# Fitting an antibody to a bacterial recombinase domain protein

This site poses a problem of mixed chemistry. Its short helices and loops set aromatic rings and methionines beside charged side chains and exposed backbone, so a binder must cover greasy surface while leaving polar groups with partners. The target is a bacterial recombinase domain-containing protein, possibly a single domain of it, and the binder is an antibody Fv.

Target sequence: MPKDEFDFEDPFELNGMAFLTEEDTTNDMAECFIEEFMWMGYGHKQILALFRNPHYVGPNMALAKRGEPFIRELISDVFARRGKTVTWKGA

Starting antibody: VH: EVQLQQSGAEVVRSGASVKLSCTASGFTLTGFFIHWVKQRPEKGLEWIGWILPGVGTEYVPKFQGKATMTADTSSNTAYLQLSSLTSEDTAVYYCNAKGLPGLEIFDYWGQGTLVTVSA VL: DIVMTQSQKFMSTSVGDRVSITCKASQNINDFVAWYQQKPGQSPKLMIYSASKRFTGVPDRFTGSGSGTDFTLTISNMQSEDLADYFCQQTFEEPFTFGAGTKLELK

Predicted complex (target, then binder):
Amino acid sequence: MPKDEFDFEDPFELNGMAFLTEEDTTNDMAECFIEEFMWMGYGHKQILALFRNPHYVGPNMALAKRGEPFIRELISDVFARRGKTVTWKGA
Amino acid sequence: EVQLQQSGAEVVRSGASVKLSCTASGFTLTGFFIHWVKQRPEKGLEWIGWILPGVGTEYVPKFQGKATMTADTSSNTAYLQLSSLTSEDTAVYYCNAKGLPGLEIFDYWGQGTLVTVSA
Amino acid sequence: DIVMTQSQKFMSTSVGDRVSITCKASQNINDFVAWYQQKPGQSPKLMIYSASKRFTGVPDRFTGSGSGTDFTLTISNMQSEDLADYFCQQTFEEPFTFGAGTKLELK
Repeated sequence: MPKDEFDFEDPFELNGMAFLTEEDTTNDMAECFIEEFMWMGYGHKQILALFRNPHYVGPNMALAKRGEPFIRELISDVFARRGKTVTWKGA
Repeated sequence: EVQLQQSGAEVVRSGASVKLSCTASGFTLTGFFIHWVKQRPEKGLEWIGWILPGVGTEYVPKFQGKATMTADTSSNTAYLQLSSLTSEDTAVYYCNAKGLPGLEIFDYWGQGTLVTVSA
Repeated sequence: DIVMTQSQKFMSTSVGDRVSITCKASQNINDFVAWYQQKPGQSPKLMIYSASKRFTGVPDRFTGSGSGTDFTLTISNMQSEDLADYFCQQTFEEPFTFGAGTKLELK
């Protein structure tokens, strides 16, 4: 399973990674969420629907902050790393 | 404990409509995908689509216009309506709830509902 | 649509045997494959997802393998309760199509 934790309390990790922002943290969380569902066999349209569901608070907040075009691109990028080019036409 | 209880078998006339139900107990439908699957002995298993209650649906193109998926979260029940029935619609129809509560795979099936379309 | 082909409709086996059920996809689908078990008069039950990951509660004797176009469900030390229909499903792209199934029978 993908690891979805990043240790922001480690000052030596911050020294090496320098200048992580709240926006970077939100993107990392969303990416991990996408990977977890992709590994479980969920399709890209199902994963987008999860972001739209207020029941999934973290992903829903990421959608609200970044907008749907960004979330679609992030989903596409994660699937592409697994060798699948996704399409959003006909959703 | 966890159950998806589907409505009873239906015998319906060609040209009519039927509405099948799938009621959850032991969990709430909110946050779960409800898939519908058609099974005929000679054609195997056919995926109809999914509904995420209160959020959206996706249908296989051949089932658009034939099938309508809805859900009523207050009664914890998902529905599949089939319209303009023909003999090709005679099948067992399953509801299947899928989700990832607590990052654990959740995958449960109803017992199926037989729909028989008579001439 | 992606076609999932299970070339053997029936397989004869005995308790204790190792059984391998195959499934071939009409295109590369990486590891986007699930396997289902269906016993007579019952609904399907998820066994394997992502080609090789075992669903909760599925015995260790069930193993999924393969990537790309060729996939296998292997049952080691076959038990009488494993007699069922087995079918694969691709989850690579909608519509999420199923194989026609392979029925395990006693010799």

Every structure and binding effect here is computed, and none is measured. Antibody residues carry H: or L: for the heavy or light chain and are numbered sequentially along each chain; target residues have no prefix. Each candidate is made from, and compared with, the best design so far, called the incumbent.

## Candidate 1

What follows from H:L103->I, L:F92->E and L:F96->L? H:L103 grazes E36, L:F92 rests against K84 with a backbone hydrogen bond, and L:F96 brushes G43 and Q46.

The set is predicted to be neutral, so the starting design stays. L:E92 adds a salt bridge to K84, while the other two lose contact. The pose shifts, breaking the H:H35 bond to Q46 and the H:E58 bridge to K45, which may cancel the gain.

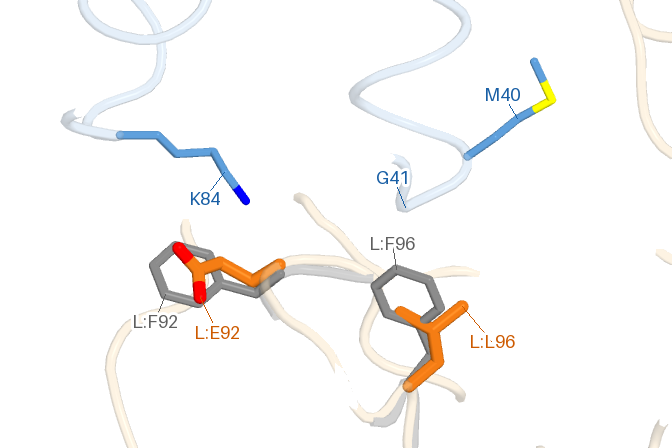
L:F92->E and L:F96->L near M40, G41 and K84, with old side chains gray (overlaid on the new pose), new ones orange and target residues blue. The close-ups each come from a single predicted structure, whose polar contacts are dashed; the description keeps to bonds found in a majority of the models.

## Candidate 2

H:F33, in CDR-H1, lies against Y42, Q46, A49 and L50. What does H:F33->I do?

It is predicted to stabilize the complex and is carried forward. Isoleucine keeps all those partners except A49, while H:L52 reaches N53 and the H:K98 backbone bonds to Y42. A compact, branched hydrophobe probably lets the neighboring loops settle better.

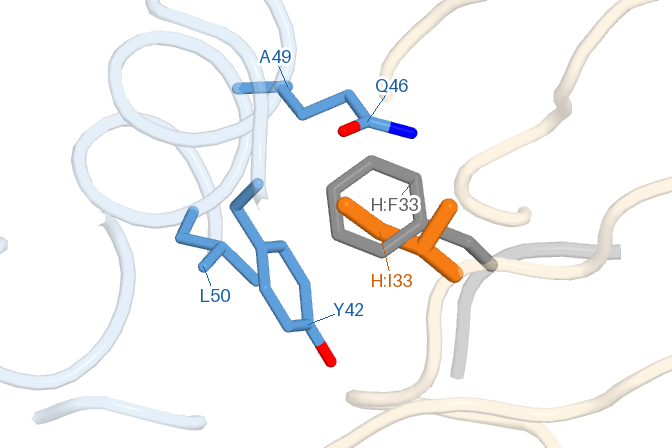
H:F33->I among Y42, Q46, A49 and L50.

## Candidate 3

H:I33 now touches Y42, Q46 and L50, and L:N30 hydrogen-bonds to the backbone of R82 and G83. How do H:I33->N and L:N30->E fare?

The candidate is far less likely to bind, by the model, and is discarded. It cannot be placed reliably, so its contacts are unknown. Asparagine may suit the greasy patch poorly, and glutamate cannot donate hydrogen bonds to backbone carbonyls; either could be responsible.

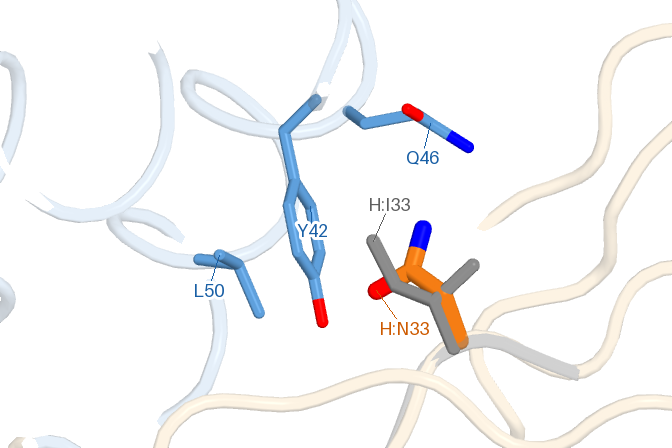
H:I33->N overlaid on the earlier pose, beside Y42, Q46 and L50.

## Candidate 4

What happens with H:L52->I and H:L100->V? The first leucine covers A49, L50 and N53, and the second meets E36 and F37.

The pair is predicted to be deleterious and is dropped. H:I52 keeps its partners, but H:V100 reaches only F37, and H:V55 leaves A49. Valine may be too short, though the branching of H:I52 could also matter.

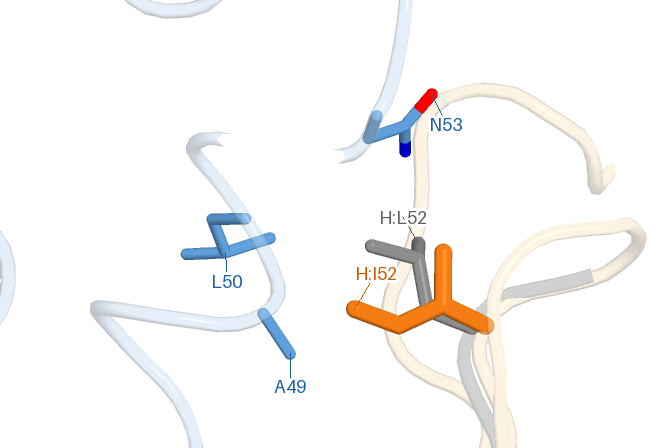
H:L52->I by A49, L50 and N53, with the old binder overlaid on the new pose.

## Candidate 5

H:G31 makes a backbone bond to Y56, H:V55 touches A49, R52 and N53, and H:I105 touches M40. What comes of H:G31->L, H:V55->I and H:I105->F?

Together they are predicted to be beneficial, and all enter the incumbent. H:L31 adds contact with H55, H:I55 keeps its neighbors, and H:F105 spans F37 and M40. H:T30 also bonds to N53 and H55, and L:F55 meets M40. Greater hydrophobic coverage is a likely reason, but the credit cannot be divided.

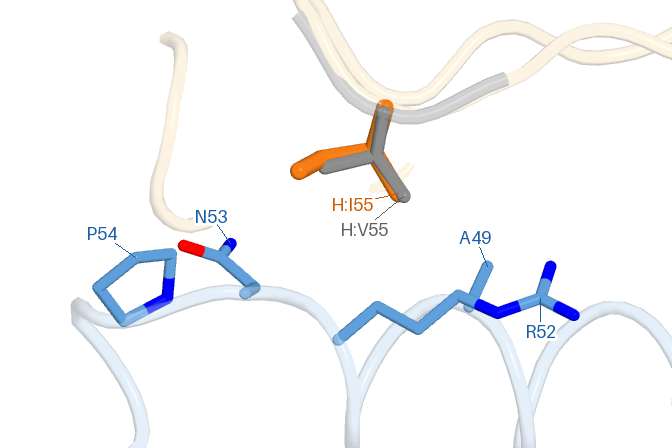
H:V55->I beside A49, R52, N53 and P54.

## Candidate 6

What is the effect of H:I33->F, H:L100->H and L:F96->L? H:I33 sits against Y42, Q46 and L50, H:L100 touches F37 with a backbone bond to Y56, and L:F96 covers G43.

The model expects them to destabilize the complex, and the incumbent stands. H:F33 regains A49, but H:H100 trades the Y56 bond for contact with M40, and L:L96 leaves G43. Undoing the favorable change of candidate 2 probably contributes.

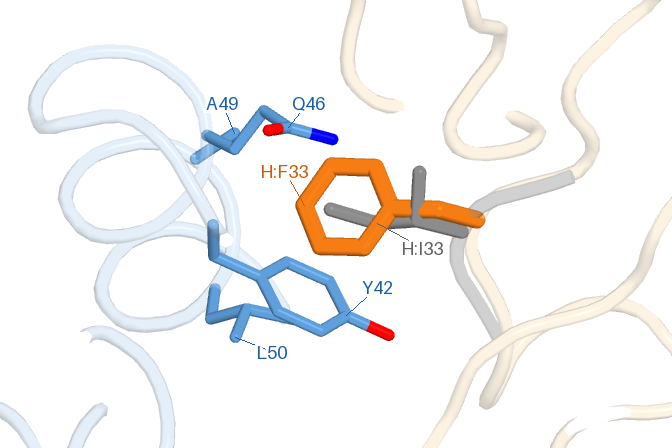
H:I33->F among Y42, Q46, A49 and L50.

## Candidate 7

Framework residue L:Y49 lies over W39 and M40, L:T91 touches G41, and L:E94 has no lasting partner. How does the complex respond to L:Y49->L, L:T91->S and L:E94->S?

The predicted effect is neutral, and none is kept. L:L49 holds M40, L:S91 holds G41, and L:S94 remains free. L:S50 picks up contact with W39, perhaps compensating for the missing tyrosine ring.

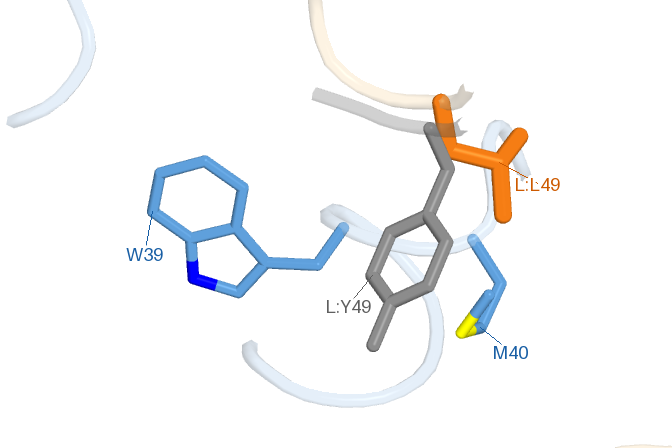
L:Y49->L next to W39 and M40.

## Candidate 8

L:F92 leans on K84 and bonds to it through the backbone. What does L:F92->Y change?

This too is predicted to be neutral, leaving the incumbent in place. Tyrosine preserves both interactions, and its hydroxyl apparently finds nothing useful to do.

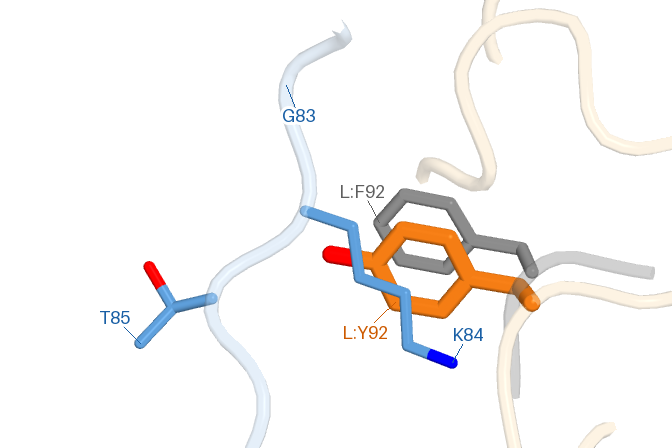
L:F92->Y near G83, K84 and T85.

## Candidate 9

H:T30 hydrogen-bonds to H55 and, through its backbone, to N53, while H:E58 forms a salt bridge with K45. What results from H:T30->Y and H:E58->Q?

The candidate is about as likely to bind, by the model, and is not adopted. H:Y30 keeps the N53 bond and lies against H55, while H:Q58 only skims K45. Either the bridge is worth little or the new ring offsets its loss.

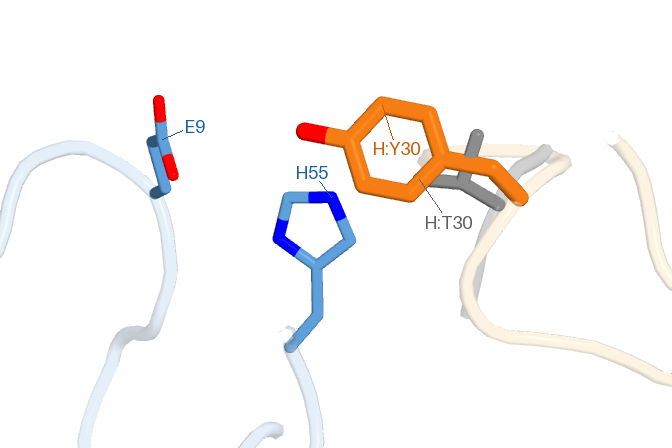
H:T30->Y with E9 and H55, the old binder overlaid on the new pose.

## Candidate 10

How do H:I33->A and L:F96->I affect binding? H:I33 contacts Y42, Q46 and L50, and L:F96 contacts G43.

They are predicted to be strongly deleterious and are rejected. H:A33 touches only Y42, adding a backbone bond to it; L:I96 loses G43, and the K45 bridge breaks. Alanine probably leaves a hollow beside L50.

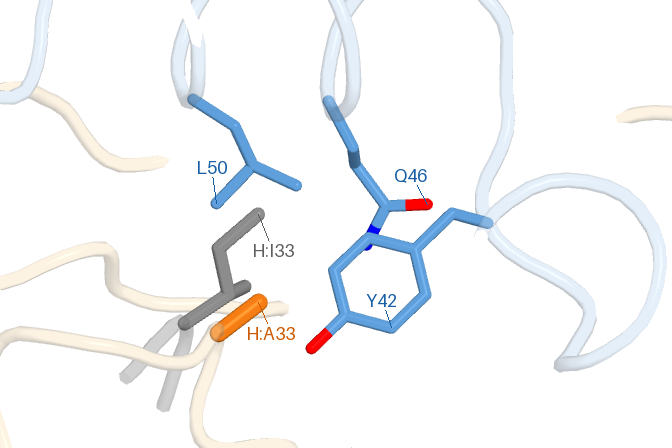
H:I33->A facing Y42, Q46 and L50.

## Candidate 11

H:I33 and L:F96 sit as before, and H:I55 covers A49, R52 and N53. What about H:I33->M, H:I55->H and L:F96->T?

A large destabilization is predicted, so the incumbent remains. H:M33 retains the same partners, H:H55 gives up A49 but bonds to the R52 backbone, and L:T96 loses G43. H:W50 also leaves K45. Lost hydrophobic cover may outweigh the new bond, though no single change can be blamed.

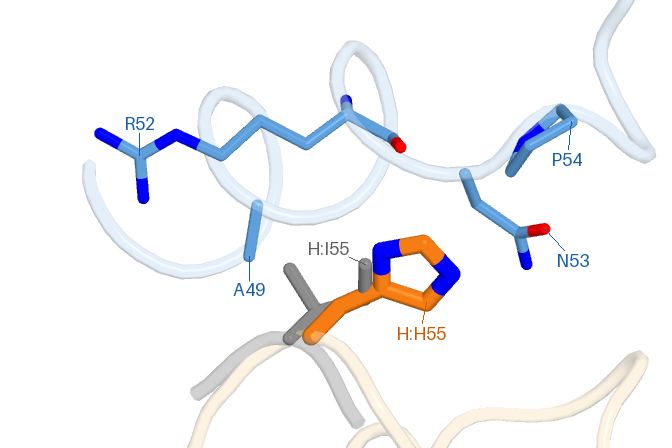
H:I55->H beside A49, R52, N53 and P54.

## Candidate 12

H:L100 touches F37 with a backbone bond to Y56, and L:S50 bonds to the W39 backbone. What do H:L100->Y and L:S50->F bring?

The pair is predicted to stabilize the complex and joins the incumbent. H:Y100 keeps both interactions, while L:F50 exchanges its hydrogen bond for contact with M38, W39 and R82. The rings may bury more surface, even though CDR-H1 loses some hydrogen bonding.

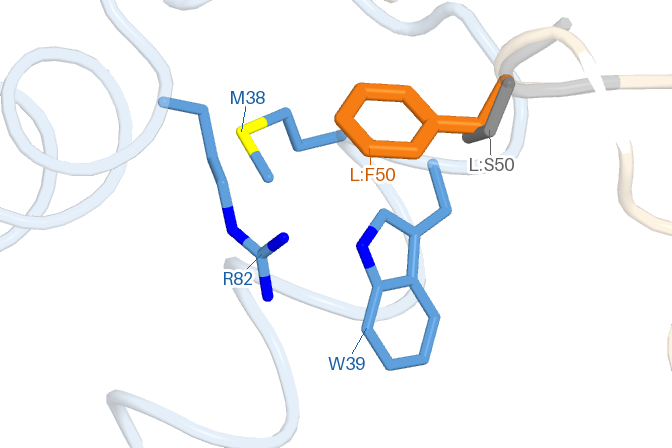
L:S50->F among M38, W39 and R82.

## Candidate 13

Neither H:F106 nor L:D31 holds the target steadily in the incumbent, whereas L:F50 touches M38, W39 and R82. Where do H:F106->K, L:D31->E and L:F50->S lead?

They are predicted to be beneficial, and all are retained. H:K106 makes no lasting contact, L:E31 grazes W39, and L:S50 touches W39 and again bonds to its backbone. The backbone bonds from H:T30 to N53, H:L31 to Y56 and H:G99 to Y42 return. The light-chain ring is evidently dispensable here, and the gain may come indirectly from loop positioning.

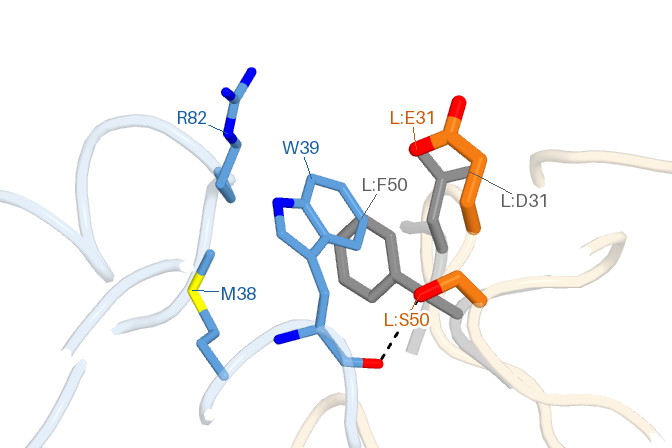
L:F50->S and L:D31->E near M38, W39 and R82.

## Candidate 14

H:E58 pairs with K45, the H:G99 backbone bonds to Y42, and L:Y49 covers M40. What follows from H:E58->V, H:G99->L and L:Y49->M?

Binding becomes much less likely, by the model, and the changes are dropped. All three interactions fade, H:Y100 loses its Y56 bond, and H:F105 leaves E36 and F37. A bulky residue in place of glycine may distort CDR-H3, although the other losses could contribute.

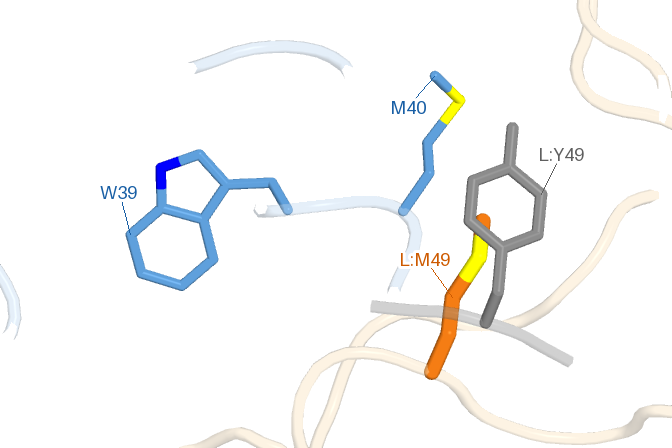
L:Y49->M next to W39 and M40.

## Candidate 15

What do H:G99->S, H:Y100->W and L:N30->I do? H:G99 and H:Y100 make backbone bonds to Y42 and Y56 respectively, H:Y100 also touches F37, and L:N30 bonds to the R82 backbone.

They are predicted to destabilize the complex severely and are set aside. H:S99 keeps its bond, H:W100 keeps only F37, and L:I30 touches G83 and K84 without hydrogen bonding. The pose shifts and H:F105 leaves E36 and F37, suggesting that CDR-H3 may have little spare room.

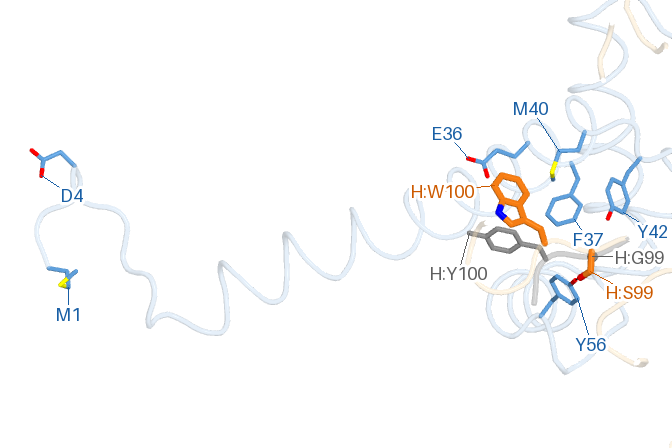
H:Y100->W and H:G99->S with target residues including F37, M40, Y42 and Y56.

## Candidate 16

H:E58 bridges to K45, H:Y100 engages F37 and Y56, and L:F55 touches M40. How do H:E58->P, H:Y100->F and L:F55->L turn out?

The set is predicted to be highly deleterious, and the incumbent holds. H:F100 preserves both interactions, but H:P58 and L:L55 lose the target, and H:H35 releases Q46. Since glutamine is tolerated at H:58 in candidate 9, proline may disturb the backbone beyond merely removing a charge.

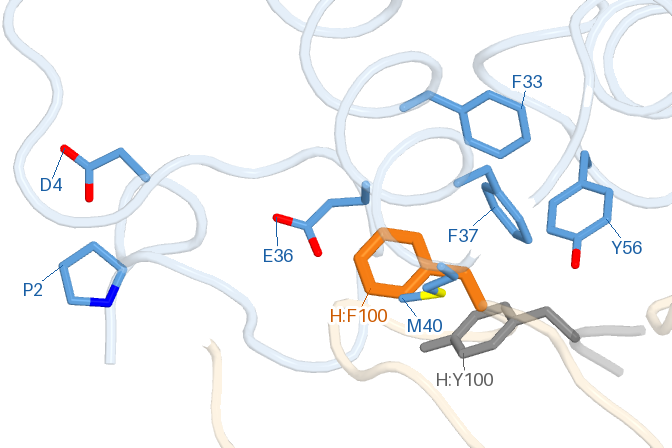
H:Y100->F with target residues including E36, F37, M40 and Y56.

## Candidate 17

L:E94 now brushes G43 and H44. What does L:E94->S do alone?

It is predicted to be deleterious and is not kept. Serine loses those faint contacts, and H:F105 leaves E36 and F37. The same change belongs to a neutral set in candidate 7, so its cost seems to depend on context; the local contacts do not fully explain it.

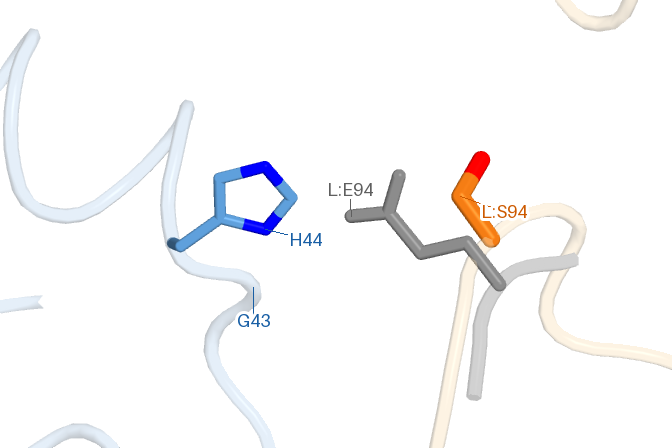
L:E94->S near G43 and H44.

## The resulting design and what the target favors

Candidate 13 is the best overall, with a confidently modelled interface and far better predicted binding than the start. It carries H:G31->L, H:F33->I, H:V55->I, H:L100->Y, H:I105->F, H:F106->K and L:D31->E.

Final antibody: VH: EVQLQQSGAEVVRSGASVKLSCTASGFTLTLFIIHWVKQRPEKGLEWIGWILPGIGTEYVPKFQGKATMTADTSSNTAYLQLSSLTSEDTAVYYCNAKGYPGLEFKDYWGQGTLVTVSA VL: DIVMTQSQKFMSTSVGDRVSITCKASQNINEFVAWYQQKPGQSPKLMIYSASKRFTGVPDRFTGSGSGTDFTLTISNMQSEDLADYFCQQTFEEPFTFGAGTKLELK

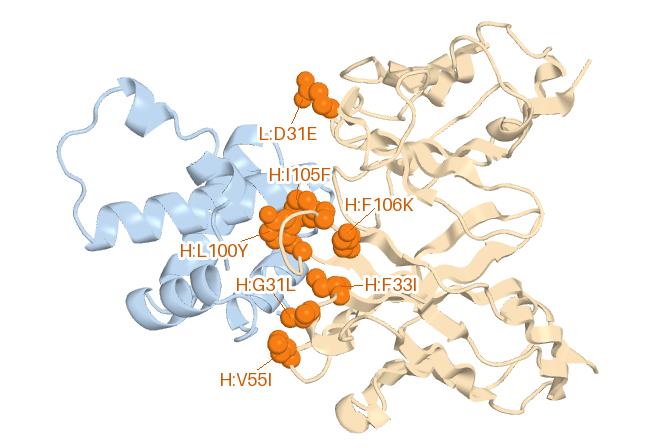
The final complex, with the target pale blue, the binder pale orange and side chains that differ from the start as orange spheres.

The predictions favor a compact, branched hydrophobe at H:33 against Y42, Q46 and L50; isoleucine there is the only improvement isolated by a single change. Around it, they favor aliphatic residues at H:31, H:52 and H:55 along the stretch from A49 to H55, with H:W50 covering K45 and Q46. The F37 and M40 patch suits aromatic rings at H:100 and H:105, supported by L:Y49 and L:F55.

Polar contacts frame this core: H:H35 with Q46, H:E58 with K45, L:N30 with R82, L:S50 with W39, and antibody backbone bonds to Y42, N53 and Y56. L:92 accepts either phenylalanine or tyrosine beside K84, while L:94 is best left as glutamate.

The predictions argue against tiny or polar residues at H:33, replacing H:G99, valine or proline at H:58, and exchanging H:Y100 for another ring. These cautions all come from combined changes, so each individual substitution remains a suspect with no proven share of the loss.